The surface covered by this 124-residue nanobody was largely helical, with a hydrophobic patch lying beside a run of charged side chains. It belonged to an HxlR-family DNA-binding transcriptional regulator from Anaerotignum lactatifermentans DSM 14214. All structures and binding outcomes described here came from computation, and none was measured.

Target sequence: MNDMAYKKLPKCPVETTMLFLKNRDSIILLGYILLGVLEKCELIKMTAMSEKTYQKTLDTLLKNGLITCGRNVLPTELGKSFKPVILAMADWGEKYKTQQKN

Starting nanobody: QVQLVESGGGLVQAGDSLRVSCAGSGFDSRDYTLGWFRQAPGKEREFVASIRSSGIAKYADSVRGRFTISRDNAESMMYLQMNSLKPEDTAVYYCAAAPVFVGATDVPENYQYWGQGTQVTVSS

Modelled complex:
Amino acid sequence: MNDMAYKKLPKCPVETTMLFLKNRDSIILLGYILLGVLEKCELIKMTAMSEKTYQKTLDTLLKNGLITCGRNVLPTELGKSFKPVILAMADWGEKYKTQQKN
Amino acid sequence: QVQLVESGGGLVQAGDSLRVSCAGSGFDSRDYTLGWFRQAPGKEREFVASIRSSGIAKYADSVRGRFTISRDNAESMMYLQMNSLKPEDTAVYYCAAAPVFVGATDVPENYQYWGQGTQVTVSS
């Protein structure tokens, strides 16, 4: 799915979330923004993104209504509401990894 | 303003136990993976242990079976119980916090916040 093709969303809410989740860079960048890292240089450093990838990812977050880009990058209320999803994904993924080691 | 403060370091003899603590403030600790690193004089900072918000722990091979990491999310505390201490455990111990979604918990560069450290000295 590309930036502008998202205007017609799946009826199923889980499928809607999965379209966003396919973009790993978006999840990681949004995660750092939600934890208060708002400066471009720090975001690039923490995410290990190229400047090109960073800008594309930021544009994607903006187009999906998850951030605003005024004088500063800030999460929207919709963007903030994604934090519990990130936490749940991390917990589940770690639990799965622990079981695979056994 | 996020702050991490270690305490509980000191001088002990080989074979002794010691418990170091890390008090966090200015953040919801459930948003972070927490970790202990240590640095001996002239050496690189090395991973000791980490604990995810779910309680899943990871240990460096050199401390596995002797050290136990734990956390109290309600009190924003993290602990490292160090048993059977050896002189090679002598170091400054740092607590640190990384975003909950961090993949590698044993890489210092993935940690966003750091404490000032507490000295642990183990004499022969």

Residues were numbered sequentially along each chain, not by an antibody scheme. In the binder's CDR3, Phe101 sat among target Gly31, Tyr32, Leu35 and Ile86, Pro99 lay against target Tyr32 and Leu35, and Val100 met target Leu87. In CDR1, Asp31 and the binder's own Tyr32 rested on target Leu35, and Asp31 formed a salt bridge with target Lys83. In CDR2, Arg52 paired with target Glu94, Ile56 leaned on the same glutamate, and Ser53 hydrogen-bonded to target Asp91. Each mutant was made from and compared with the template, meaning the best design up to that point.

F101Y was predicted to be harmful. The binder's phenylalanine had occupied the patch around target Gly31, Tyr32, Leu35 and Ile86, whereas the mutant could not be placed reliably on the target. The added hydroxyl may have lacked room or a polar partner.

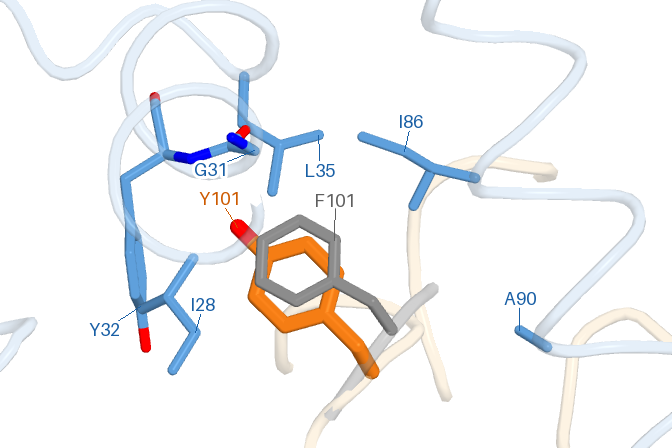
F101Y beside target Gly31, Tyr32, Leu35 and Ile86, with the old side chain in gray, the new one in orange and target residues in blue. Each close-up shows one of several predicted models, with close polar atoms joined by dashes; the text goes by what most predictions agree on, which may be fewer bonds.

F101P also came out behind in the prediction. No dependable binding arrangement emerged. Proline removes the aromatic ring and restricts the backbone, so it probably could not cover the patch as phenylalanine had.

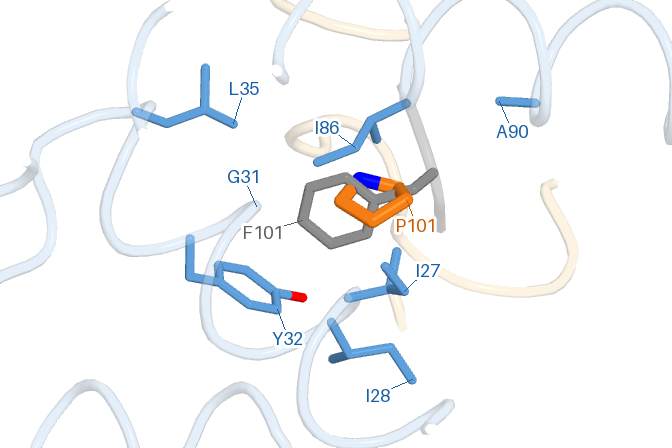
F101P with target Ile28, Gly31, Tyr32, Leu35 and Ile86.

I56V was predicted to be harmless but brought no gain, and the template stayed as it was. Valine lay against target Glu94 just as isoleucine had, suggesting that the extra carbon at this CDR2 position contributed little.

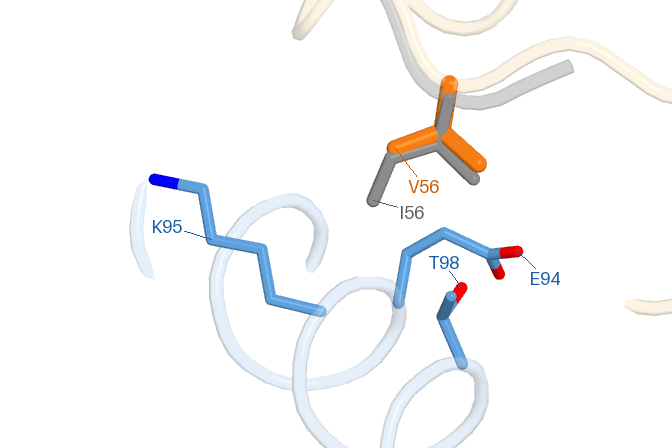
I56V near target Glu94, Lys95 and Thr98.

With P99I, predicted binding was weaker. The binder's proline had rested on target Tyr32 and Leu35, and the mutant complex was too uncertain to interpret. Since isoleucine is also nonpolar, the loss may have reflected proline's shape or its restraint of CDR3.

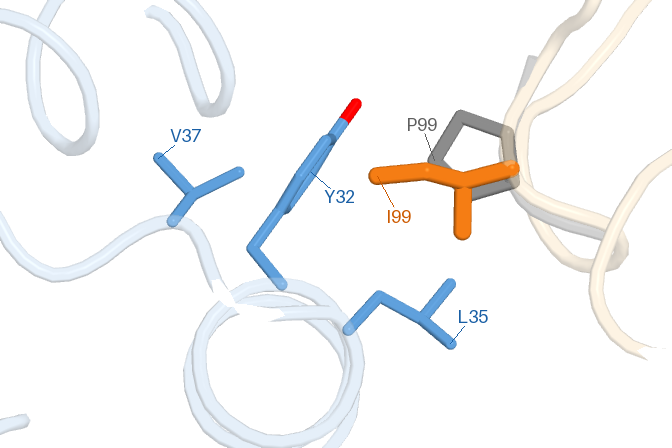
P99I alongside target Tyr32, Leu35 and Val37.

S53R had a large positive predicted effect and became the template. Where serine had offered a hydrogen bond to target Asp91, arginine formed a salt bridge and lay against both Asp91 and Leu87. Its long stem and charged tip seemed well suited to an acid with a hydrophobic neighbour. Elsewhere, binder Tyr32 and Gln112 gained hydrogen bonds to the backbone of target Leu35.

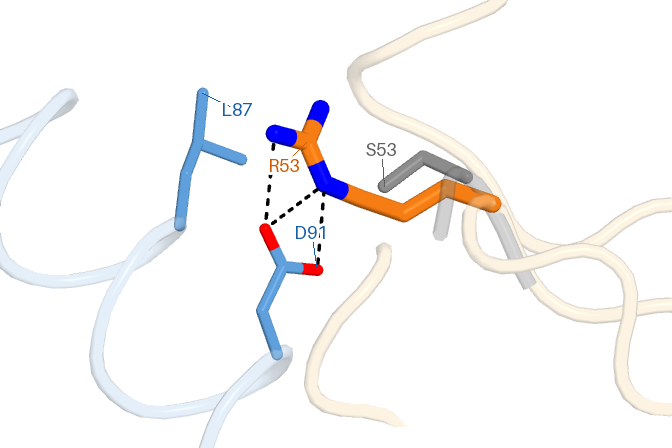
S53R with target Leu87 and Asp91.

F101H+Y113V was far inferior by the score. Histidine kept the ring's contacts with target Ile28, Gly31 and Tyr32, and even added a hydrogen bond to the Ile28 backbone. Binder position 113, in CDR3, lost a faint contact with target Leu35, while binder Ser54 replaced Arg52 in lying against target Glu94. Burying a more polar ring may have been costly, but the two mutations were not separated.

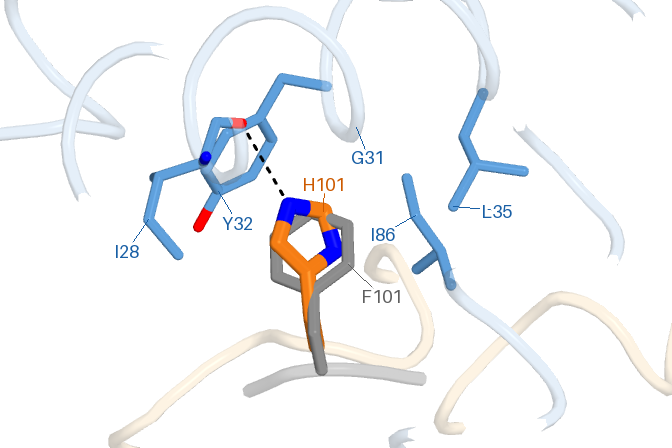
F101H among target Ile28, Gly31, Tyr32, Leu35 and Ile86.

S54L was predicted to be helpful and joined S53R in the template. The CDR2 serine had only grazed target Glu94, whereas leucine settled against Asp91 and Lys95. Charged residues have nonpolar carbons beneath their tips, and leucine plausibly took advantage of these.

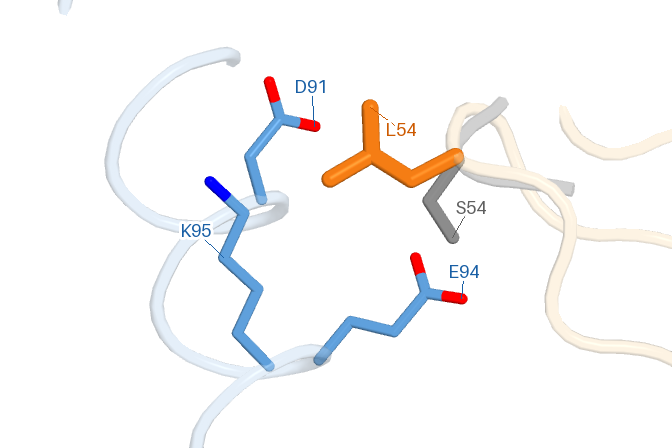
S54L next to target Asp91, Glu94 and Lys95.

R53N came out far behind in the prediction. Asparagine scarcely reached target Asp91, giving up both the salt bridge and the contact with Leu87. Binder Asp31 also stopped resting on target Lys83, and a new contact between binder Gln112 and target Met46 did not compensate. Polarity without arginine's length and charge appeared insufficient.

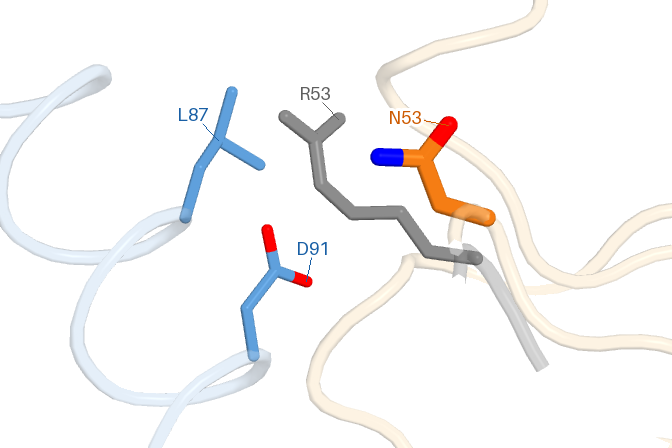
R53N beside target Leu87 and Asp91.

For R53S+Q112G, the predicted effect was strongly negative. The pair removed the arginine that engaged target Leu87 and Asp91, along with the CDR3 glutamine that touched target Val37 and hydrogen-bonded to the Leu35 backbone. The mutant had no trustworthy modelled position, and each mutation's share of the loss was unclear.

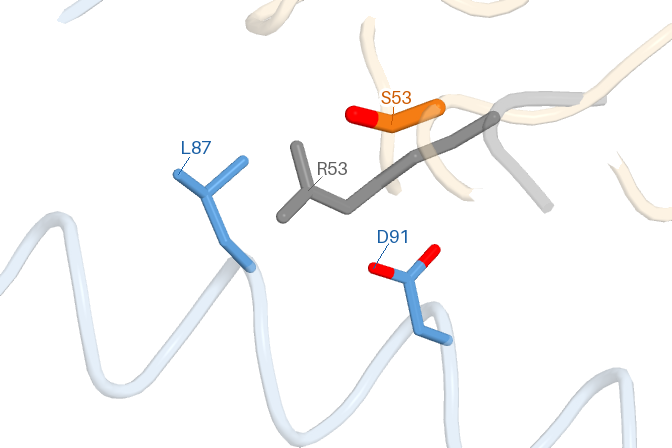
R53S with target Leu87 and Asp91.

L54F+I56V was inferior by the score. Phenylalanine kept the contact with target Asp91 but not Lys95, while valine still met Glu94. Binder Arg53 lost its contact with target Leu87, and binder Asp31 no longer lay against target Lys83. Because I56V alone had been neutral on an earlier template, the bulky ring was the likelier cause, perhaps by shifting its neighbours.

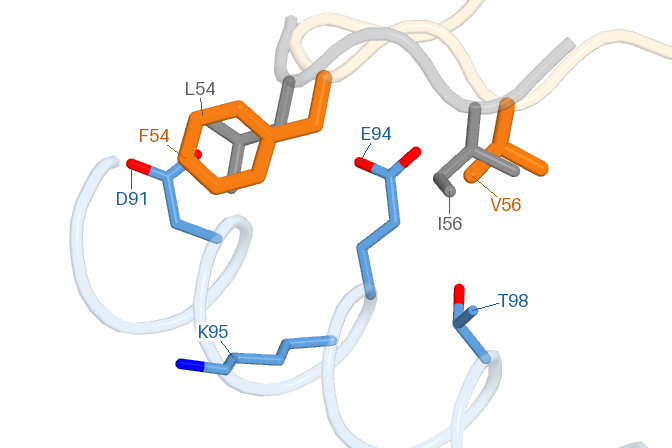
L54F+I56V near target Asp91, Glu94, Lys95 and Thr98.

A98L+Q112L came out ahead in the prediction, and both CDR3 mutations were carried forward. Leu112 gave up glutamine's hydrogen bond to the target Leu35 backbone, but kept contact with Val37, in a target loop, and added Met46. Binder Phe101 also regained target Ile86. A nonpolar side chain plausibly suited the valine and methionine. Position 98 made no lasting target contact before or after, though an indirect contribution through the shape of CDR3 could not be excluded.

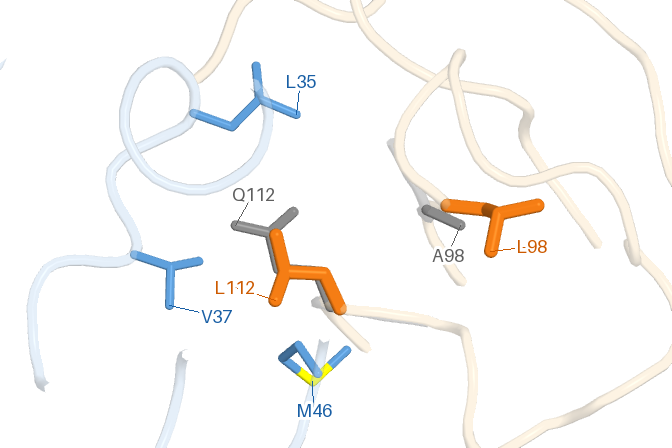
A98L+Q112L with target Leu35, Val37 and Met46.

Predicted binding was much weaker with F101R. Phenylalanine had touched target Ile28, Gly31, Tyr32, Leu35 and Ile86, of which arginine retained only Ile28. It also came close to target Arg24, so charge repulsion probably compounded the loss of hydrophobic contact.

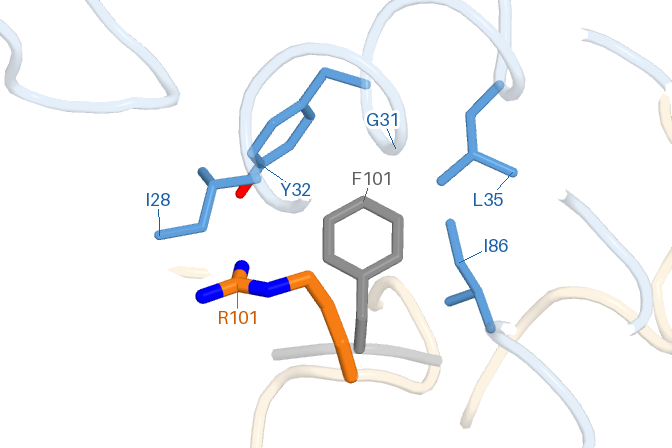
F101R among target Ile28, Gly31, Tyr32, Leu35 and Ile86.

R53S+A57P was predicted to be harmful. Serine made a hydrogen bond to target Asp91 in place of arginine's salt bridge and its contact with Leu87. Neither alanine nor proline at binder position 57 engaged the target consistently. Losing arginine was the likely explanation, although proline could also have altered CDR2.

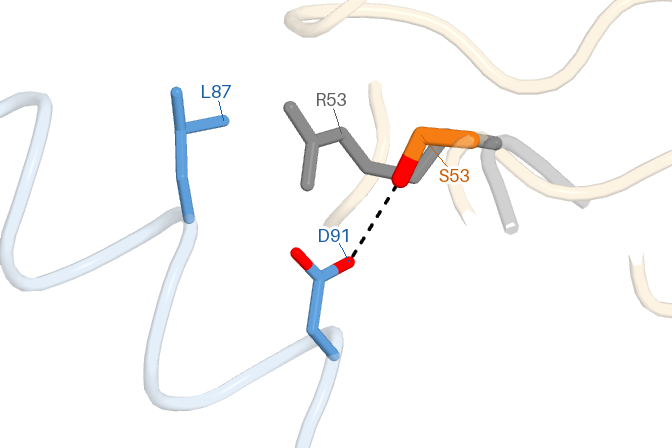
R53S next to target Leu87 and Asp91.

L54V+V100F was superior by the score and became the template. In the preceding template, binder Leu54 had rested only on target Asp91, while valine reached Lys95 as well. Binder Phe100 kept Val100's contacts with target Leu87 and Ala90 and extended to Ile86, which binder Phe101 released. Binder Ile56 gained target Lys95, although Asp31 eased away from target Lys83 and Arg52 approached the like charge of target Lys97. The pair may have fitted this helix more closely, but neither mutation could be credited alone.

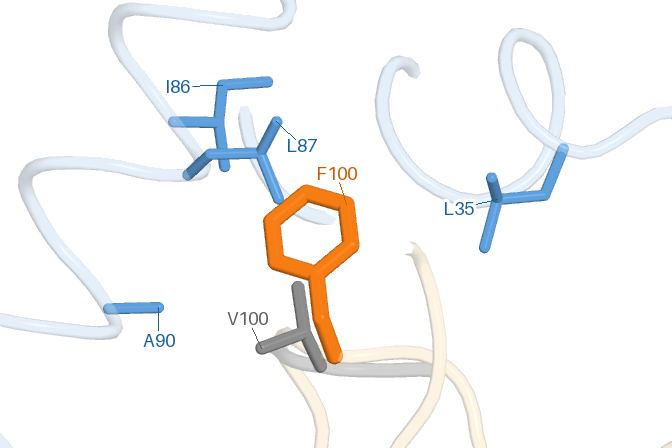
V100F beside target Leu35, Ile86, Leu87 and Ala90.

F101D had a large negative predicted effect. Aspartate still touched target Ile28 and Tyr32 and hydrogen-bonded to the latter, but lost Gly31 and Leu35. Binder Asp31 also moved from target Leu35 to Leu87. The hydrogen bond probably could not repay the cost of putting a short, charged side chain in a nonpolar site.

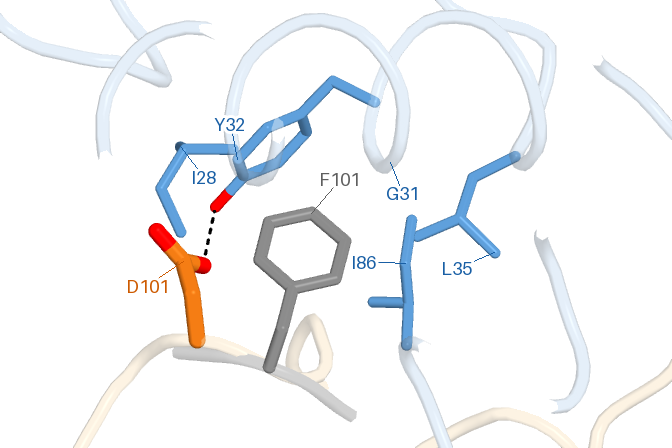
F101D with target Ile28, Gly31, Tyr32, Leu35 and Ile86.

R53S+Y113N fell behind the template in the prediction. Serine merely brushed target Asp91, without the salt bridge or the Leu87 contact, and asparagine lost tyrosine's light touch on target Leu35. Binder Val54 also left target Lys95. Binder Phe100 gained target Lys83 and Arg52 moved clear of target Lys97, but these shifts did not make up the difference. The result fitted the other losses of Arg53, though Y113N may have contributed.

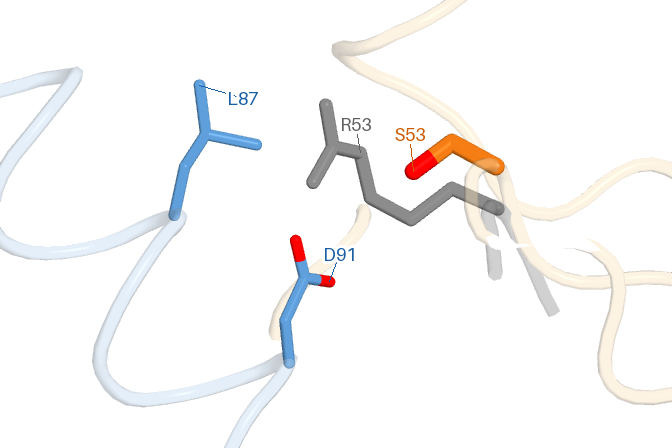
R53S alongside target Leu87 and Asp91.

The best design overall carried S53R+S54V+A98L+V100F+Q112L. Its interface was modelled with confidence, and its predicted binding was much stronger than that of the starting nanobody.

Final sequence: QVQLVESGGGLVQAGDSLRVSCAGSGFDSRDYTLGWFRQAPGKEREFVASIRRVGIAKYADSVRGRFTISRDNAESMMYLQMNSLKPEDTAVYYCAALPFFVGATDVPENYLYWGQGTQVTVSS

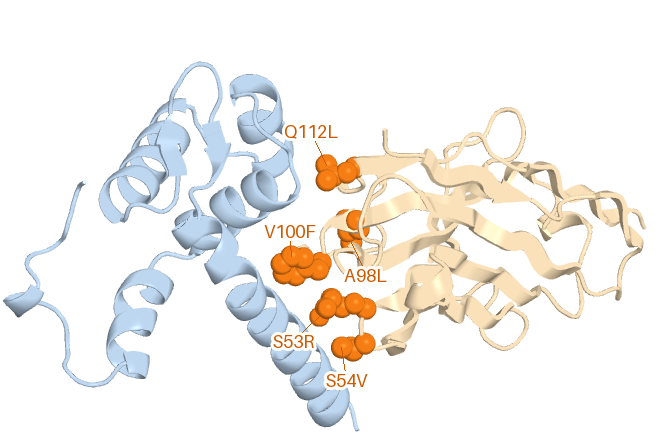
The whole final complex, with the target in pale blue, the binder in pale orange and the side chains that differ from the start as orange spheres.

Against this target, the predictions favored an interface built around binder Phe101 and Arg53. Position 101 preferred a nonpolar aromatic ring on target Ile28, Gly31, Tyr32 and Leu35, with proline retained nearby at binder position 99. Position 53 preferred a long, positive side chain that could pair with target Asp91 while lying on Leu87. Around these, the favored designs had an aliphatic residue at 54 against target Asp91 and Lys95, phenylalanine at 100 over target Ile86, Leu87 and Ala90, and leucine at 112 on target Val37 and Met46. The last two were supported only by paired mutations. Binder position 56 accepted either isoleucine or valine.

The predictions disfavored tyrosine, proline or either charge at binder position 101, isoleucine at 99, and short polar residues at 53. Histidine at 101 and phenylalanine at 54 were also suspect, though each was tested only in a pair. On the hydrophobic part of this surface, well-fitted nonpolar contact appeared to count for more than an added hydrogen bond.